# Designing a minibinder for a helical site on lactoylglutathione lyase

An exposed helix poses a mixed chemical problem: a binder must cover its nonpolar patches while giving the neighbouring charged and amide groups either a partner or access to water. The site studied here, on lactoylglutathione lyase from an unclassified Rhodobacter, combined both kinds of surface, and the binder was a 73-residue miniprotein. Every structure and binding effect described below was computed, not measured.

Target sequence: MLLYTTIGTNDIARAIAFWRPIMRSLGHREIEGLGADWAGWGENYDSGFGFYICTPFDGHASSAGNGSIFAFPAKDAGHVRELYALALQNGGADEGAPGTREYYTPDFYVAYARSPDRHKLAFVFNHFDPTTDCE

Starting binder sequence: GSEKVSKEELKERAAKFAEKYGFDKMIFMKSSKGYVVLYLDKNGRTLAALVLENEKESAEKSFAKAEKIVEAQ

Modelled complex:
Amino acid sequence: MLLYTTIGTNDIARAIAFWRPIMRSLGHREIEGLGADWAGWGENYDSGFGFYICTPFDGHASSAGNGSIFAFPAKDAGHVRELYALALQNGGADEGAPGTREYYTPDFYVAYARSPDRHKLAFVFNHFDPTTDCE
Amino acid sequence: GSEKVSKEELKERAAKFAEKYGFDKMIFMKSSKGYVVLYLDKNGRTLAALVLENEKESAEKSFAKAEKIVEAQ
Repeated sequence: MLLYTTIGTNDIARAIAFWRPIMRSLGHREIEGLGADWAGWGENYDSGFGFYICTPFDGHASSAGNGSIFAFPAKDAGHVRELYALALQNGGADEGAPGTREYYTPDFYVAYARSPDRHKLAFVFNHFDPTTDCE
Repeated sequence: GSEKVSKEELKERAAKFAEKYGFDKMIFMKSSKGYVVLYLDKNGRTLAALVLENEKESAEKSFAKAEKIVEAQ
């Protein structure tokens, strides 16, 4: 679908401290050889499919986009809980605790957080079975 | 080290953390590799979270990290 994404940060070291443990838990390789104002996970830029953070090209301050969200797949409901806790431990903020939502299907298990740069994230397990996956 | 710690011991330790920092609610949940603890205010907003494993040294590192975050607020 997408070749890559970039999202902005005003503090690359702080953004790395947040994203690195999350990307490690998701099982994504950290991309090497990027400049000091960059970090990335997944595939190398030349091979495609990557998730990048950087300081903005035009030199102006980064901002999060209202209504934008990045949803990451989790392996199970426990992994959703783990990713959410990692986000909060590493400088993120709560935007919705792990669980189902009445306005979604019952197999959609989700948590929401914001990064230190205010980007909204979702961690999703979309095969949740409340008879086997609760506690 | 490699010393194991029971679920019950982790839950007690997590409850003491809630008392020390005055959180209104604590939720203790299973994760893929251990447990997650959420500390909430009276309105249900999550103020702090921990990832805990059944290994004593790992668990104490998680509590120490959470302590630094809570005390910096």

In the starting model, the binder's strands lay against the target's Arg81, Tyr84, Ala85, Leu86 and Leu88, while polar groups reached the target's Glu82, Asn90 and Asp94. Each mutant was compared with the baseline, meaning the best design up to that point. All mutations were in the binder.

## The sheet and its flanking loops

The S32K mutant was a poorer predicted binder than the starting design. The binder's Ser32, in a loop, had hydrogen-bonded to the target's Glu82, whereas the lysine mutant had no reliably modelled binding mode. Lysine complements glutamate in charge, but it was probably too long to replace a hydroxyl at close range.

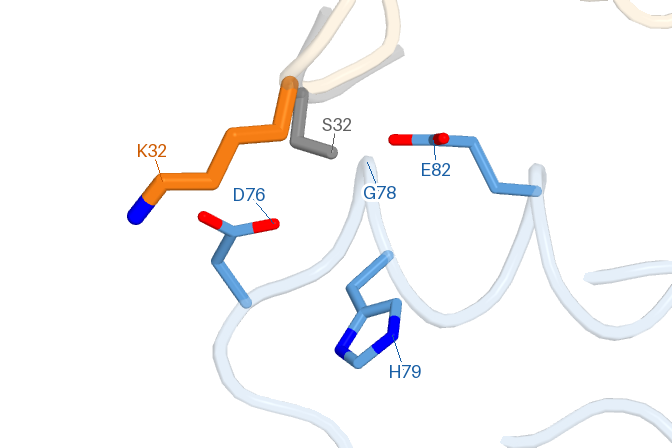
S32K beside the target's Asp76, Gly78, His79 and Glu82, with the old side chain gray, the new one orange and target residues blue. Only one of the repeated predictions is pictured each time, with dashes for its possible hydrogen bonds; some don't hold up in repeat predictions, and the text doesn't count them.

R45K was predicted to be tolerated, with essentially no change, and was not adopted. Arginine and lysine alike only grazed the target's Asp94 from this loop position, so the exchange preserved both the charge and the marginal contact.

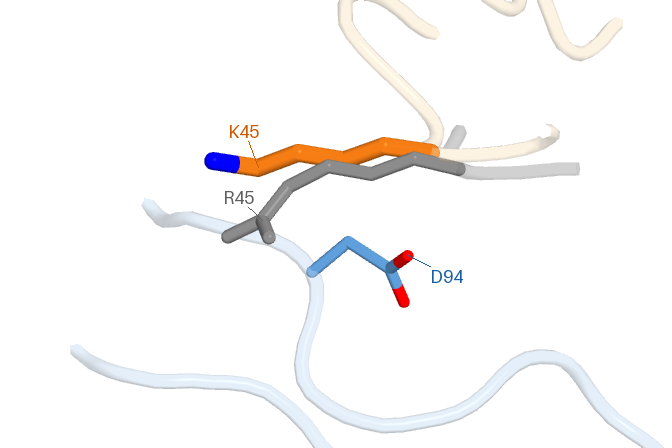
R45K and the target's Asp94.

Together, K30D and L38F came out behind in the prediction. The binder's Lys30, on the first strand, had hydrogen-bonded through its backbone to the target's Arg81, and its Leu38, on the second, had rested against the target's Tyr84. The mutant could not be placed with confidence. Either the charge reversal or the bulkier ring might have been responsible.

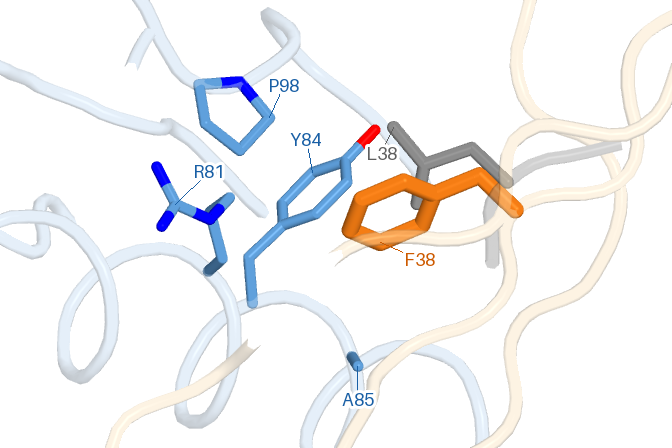
L38F with the target's Arg81, Tyr84, Ala85 and Pro98.

Predicted binding was weaker with A49L. The binder's Ala49, on the third strand, had fitted against the target's Ala85 and Leu88, but leucine yielded no dependable complex. The space apparently suited a methyl group, and a larger side chain may have held the sheet away from the helix.

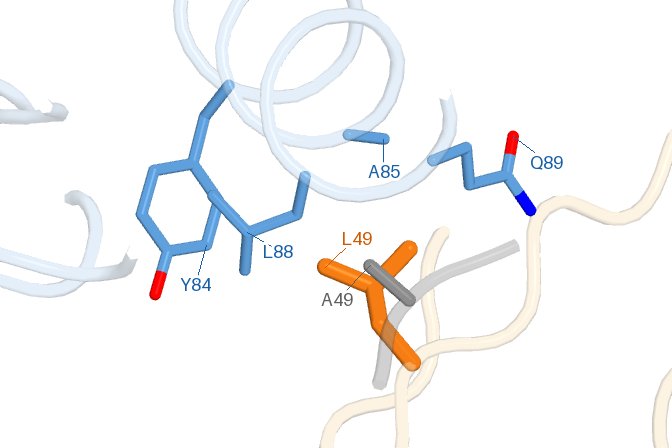
A49L facing the target's Tyr84, Ala85, Leu88 and Gln89.

T46D was predicted to be damaging. The binder's Thr46, in a loop, had hydrogen-bonded to the target's Tyr84, lain against its Leu88 and Asp94, and made a backbone hydrogen bond to that aspartate. With the mutation, the binder's placement became uncertain. Aspartate lacks threonine's methyl group and hydroxyl donor, and would plausibly be repelled by Asp94.

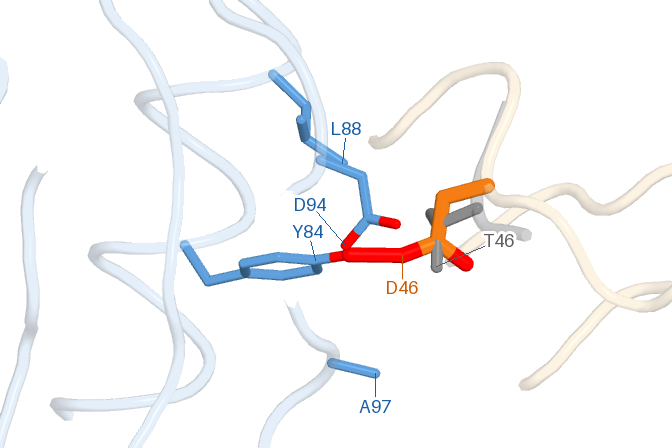
T46D among the target's Tyr84, Leu88, Asp94 and Ala97.

L50A came out ahead in the prediction and became the baseline. On the third strand, the binder's Leu50 had only brushed the target's Ala85 and Gln89, and alanine retained just the faint contact with Gln89. These contacts did not explain the gain, although removing bulk might have helped the sheet settle.

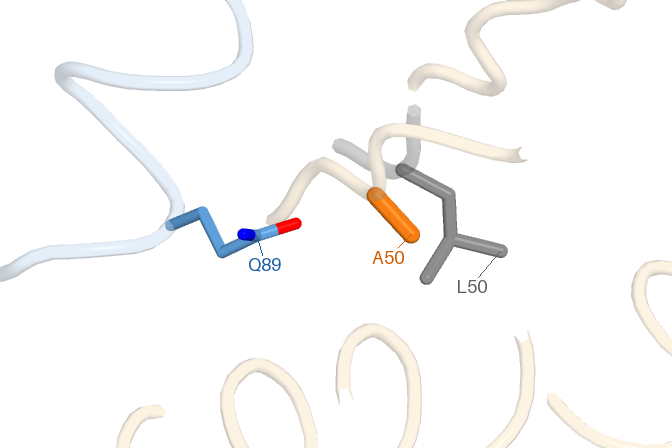
L50A near the target's Gln89.

## The surface around target Arg81 and Glu82

With K33T, predicted binding was much stronger, and the mutation was carried forward. The binder's Lys33 had scarcely reached the target's Glu82, whereas threonine sat against it and formed hydrogen bonds through both side chain and backbone. The binder's Ser31 also gained a hydrogen bond to Glu82, its Val51 met the same residue, and its Lys30 contacted the target's Glu135. A short hydroxyl side chain seemed to let the loop close around the carboxylate more effectively than a long, flexible cation.

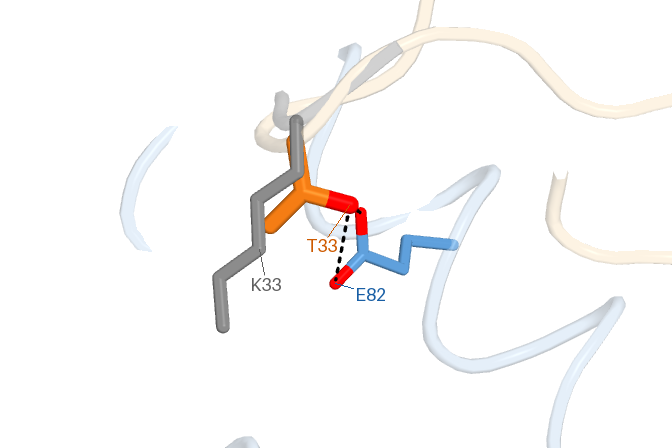
K33T and the target's Glu82.

The mutant combining I27K, M29L and R45K was a better predicted binder, and all three mutations entered the baseline. On the first strand, the binder's Leu29 kept methionine's contact with the target's Arg81 and added its Glu135, while the binder's Lys30 reached the target's Cys134. The binder's Thr46 also gained packing against the target's Tyr84. Position 27 had no persistent target contact before or after, and position 45 remained marginal. M29L was a plausible contributor, but it was not tested alone.

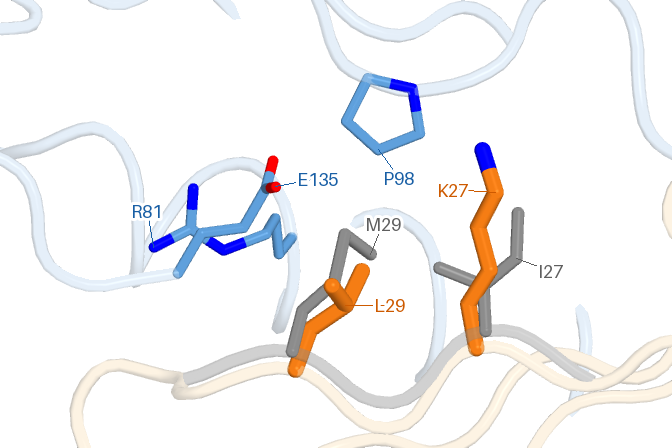
M29L and I27K, shown with the target's Arg81, Pro98 and Glu135.

S31A, V36T and K68E together came out far behind in the prediction. The binder's Ala31 still touched the target's Glu82 but lacked serine's hydrogen bond. Its Thr36, on the second strand, kept valine's contacts with the target's Arg81 and Ala85 and added a hydrogen bond to the Arg81 backbone. Position 68 stayed clear of the target. The binder's Lys45 gained a salt bridge to the target's Asp94, but its Ser32, Thr46 and Ser62 lost hydrogen bonds to the target's Glu82, Asp94 and Gln89, respectively. A hydroxyl in a previously nonpolar contact may have shifted the interface, although no single cause was isolated.

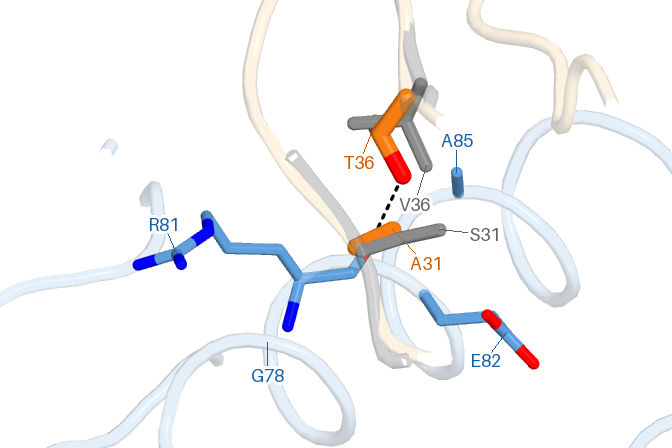
V36T and S31A beside the target's Gly78, Arg81, Glu82 and Ala85.

Pairing S31A with N54F was predicted to be advantageous, and both were retained. The binder's Ala31 again touched the target's Glu82 without a hydrogen bond, and its Ser32 lost a backbone hydrogen bond with the target's Gly78. Neither asparagine nor phenylalanine at loop position 54 engaged the target consistently, so the contacts left the improvement unexplained. The hydroxyl at position 31 was evidently dispensable here, which cast suspicion on V36T or K68E in the preceding mutant.

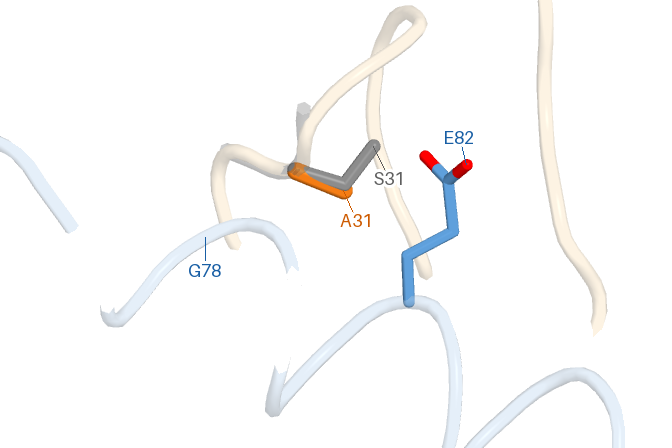
S31A with the target's Gly78 and Glu82.

A31T gave a much poorer predicted binder. Threonine added the target's Arg81 to alanine's contact with Glu82, but the binder's Ser32 and Thr33 lost their backbone hydrogen bonds to Glu82, and its Val51 lost contact with it too. Since serine and alanine had both been accommodated, the branched side chain probably distorted a tightly fitted loop.

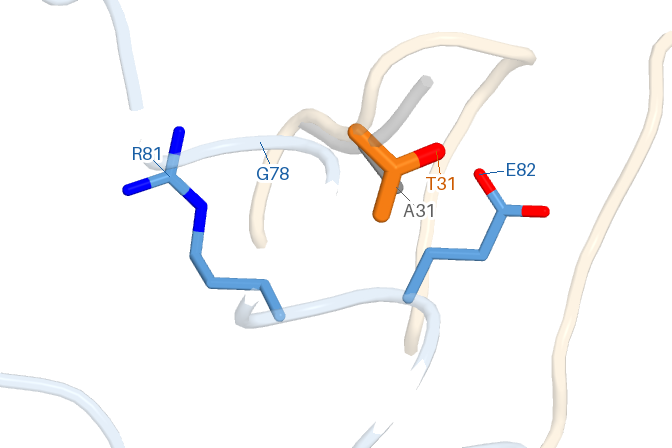
A31T next to the target's Gly78, Arg81 and Glu82.

## Along the target helix and its margins

Predicted binding was far weaker with A49N. Where the binder's alanine had nestled against the target's Ala85 and Leu88, asparagine left no credible bound arrangement. Together with the leucine result, this suggested a size limit, perhaps compounded by burying an amide against nonpolar groups.

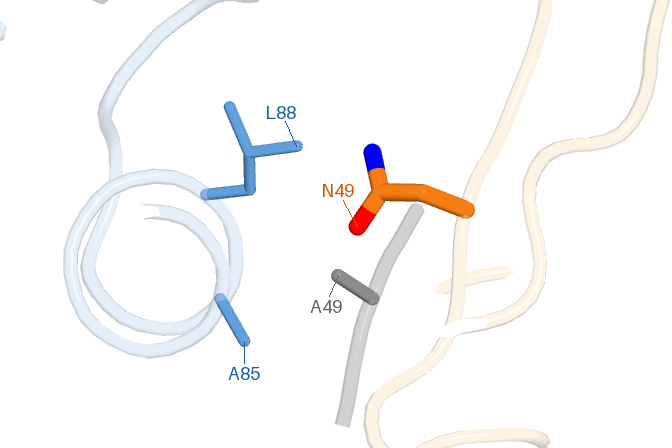
A49N facing the target's Ala85 and Leu88.

The combination of L29K, A31S and S62L was predicted to be severely damaging. The binder's Lys29 kept leucine's contacts and added a hydrogen bond to the target's Glu135 backbone, and Ser31 regained its bond to the target's Glu82. On the binder's second helix, however, Leu62 merely skimmed the target's Gln89, to which serine had hydrogen-bonded. The binder's Lys30 lost Glu135, and its Thr46 lost the backbone bond to the target's Asp94, although its Lys45 formed a salt bridge there. The new polar contacts apparently did not offset the losses, but the mutations' separate effects were unresolved.

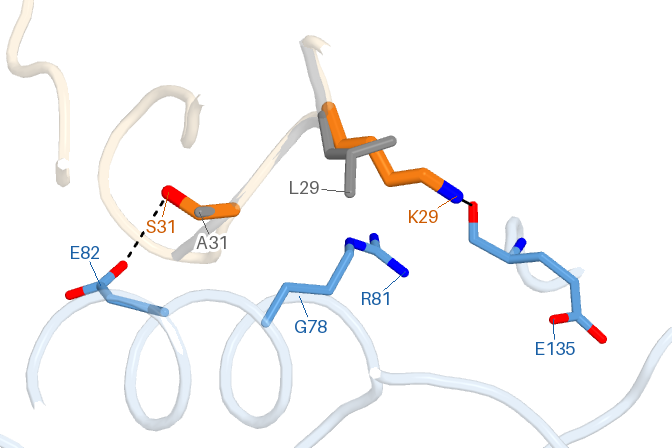
L29K and A31S with the target's Gly78, Arg81, Glu82 and Glu135.

The mutant carrying A31E, T33L and T46V fell far behind in the prediction. The binder's Ala31 and Thr33 had enclosed the target's Glu82, and its Thr46 had joined the target's Tyr84, Leu88 and Asp94. No trustworthy complex emerged for the mutant. It placed a carboxylate near Glu82 and removed hydrogen-bonding hydroxyls from both loops, any of which could have mattered.

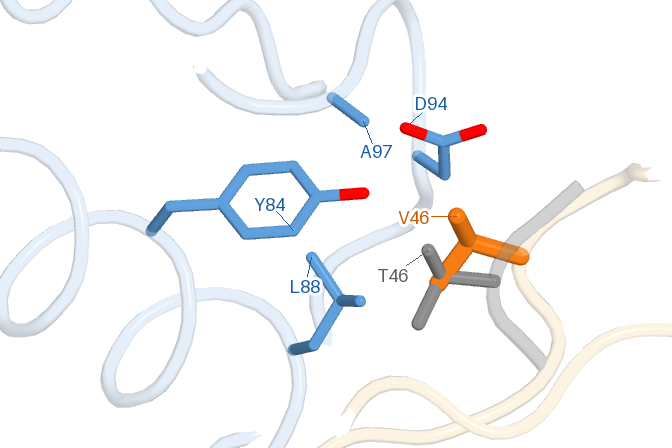
T46V among the target's Tyr84, Leu88, Asp94 and Ala97.

K65E made predicted binding much weaker. From the second helix, the binder's Lys65 had lain along the target's Gln89 and hydrogen-bonded to its Asn90, whereas glutamate hardly met Gln89. The binder's Ser62 also lost its bond to Gln89, while its Val36 and Lys45 lost contact with the target's Arg81 and Asp94, respectively. Lysine's reach and donor group probably secured this end of the interface.

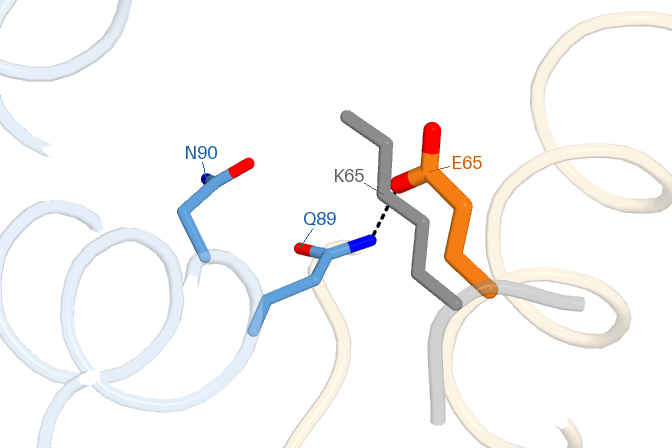
K65E beside the target's Gln89 and Asn90.

L29F, A31M and S32D produced a far poorer predicted binder. The binder's Phe29 and Met31 kept their predecessors' contacts, but Asp32 disengaged, whereas serine had hydrogen-bonded to the target's His79 backbone and, through its own backbone, to Glu82. The binder's Lys30 and Thr33 lost backbone bonds to the target's Arg81 and Glu82, respectively, and Lys30 also lost the target's Glu135. A salt bridge between the binder's Lys45 and the target's Asp94 reappeared. Crowding, charge repulsion or both may have displaced the loop.

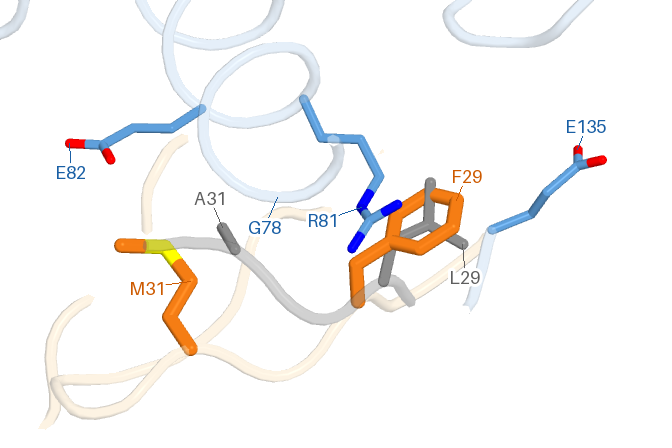
L29F and A31M with the target's Gly78, Arg81, Glu82 and Glu135.

## The interface as a whole

The best design carried I27K, M29L, S31A, K33T, R45K, L50A and N54F. It was a far better predicted binder than the starting design, and its interface was modelled with confidence.

Final binder sequence: GSEKVSKEELKERAAKFAEKYGFDKMKFLKASTGYVVLYLDKNGKTLAAAVLEFEKESAEKSFAKAEKIVEAQ

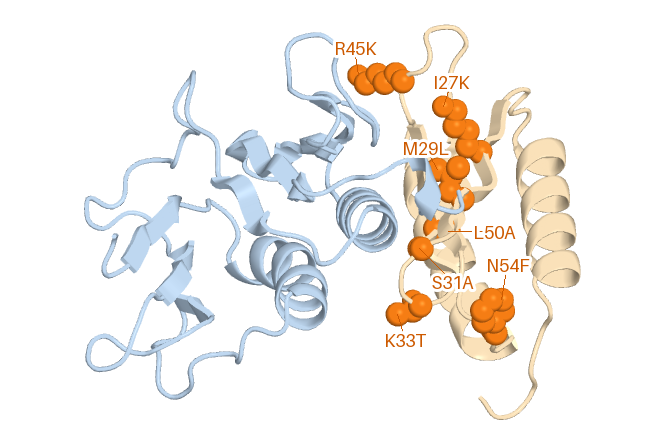
The final complex, with the target pale blue, the binder pale orange and side chains that differ from the start as orange spheres.

The predictions favored a compact binder loop around the target's Glu82, with a small residue at position 31, serine at 32 and threonine at 33. Against the target helix, they favored alanine at binder position 49, and the best design kept nonpolar residues at 29, 36, 38 and 51 and a trimmed side chain at 50. At the margins, they favored the binder's Thr46 beside the target's Tyr84 and Asp94, and its Lys65 beside the target's Gln89 and Asn90, where the binder's Ser62 also hydrogen-bonded to Gln89.

The changes to avoid were branching at binder position 31, lysine at 32, larger side chains at 49, and acidic residues at 46 or 65. Added polar contacts were no guarantee of improvement, since the salt bridge to the target's Asp94 arose only in mutants that came out far behind. Overall, the predictions favored close-fitting side chains that preserved the binder's backbone hydrogen bonds to the target's Arg81, Glu82 and Asp94.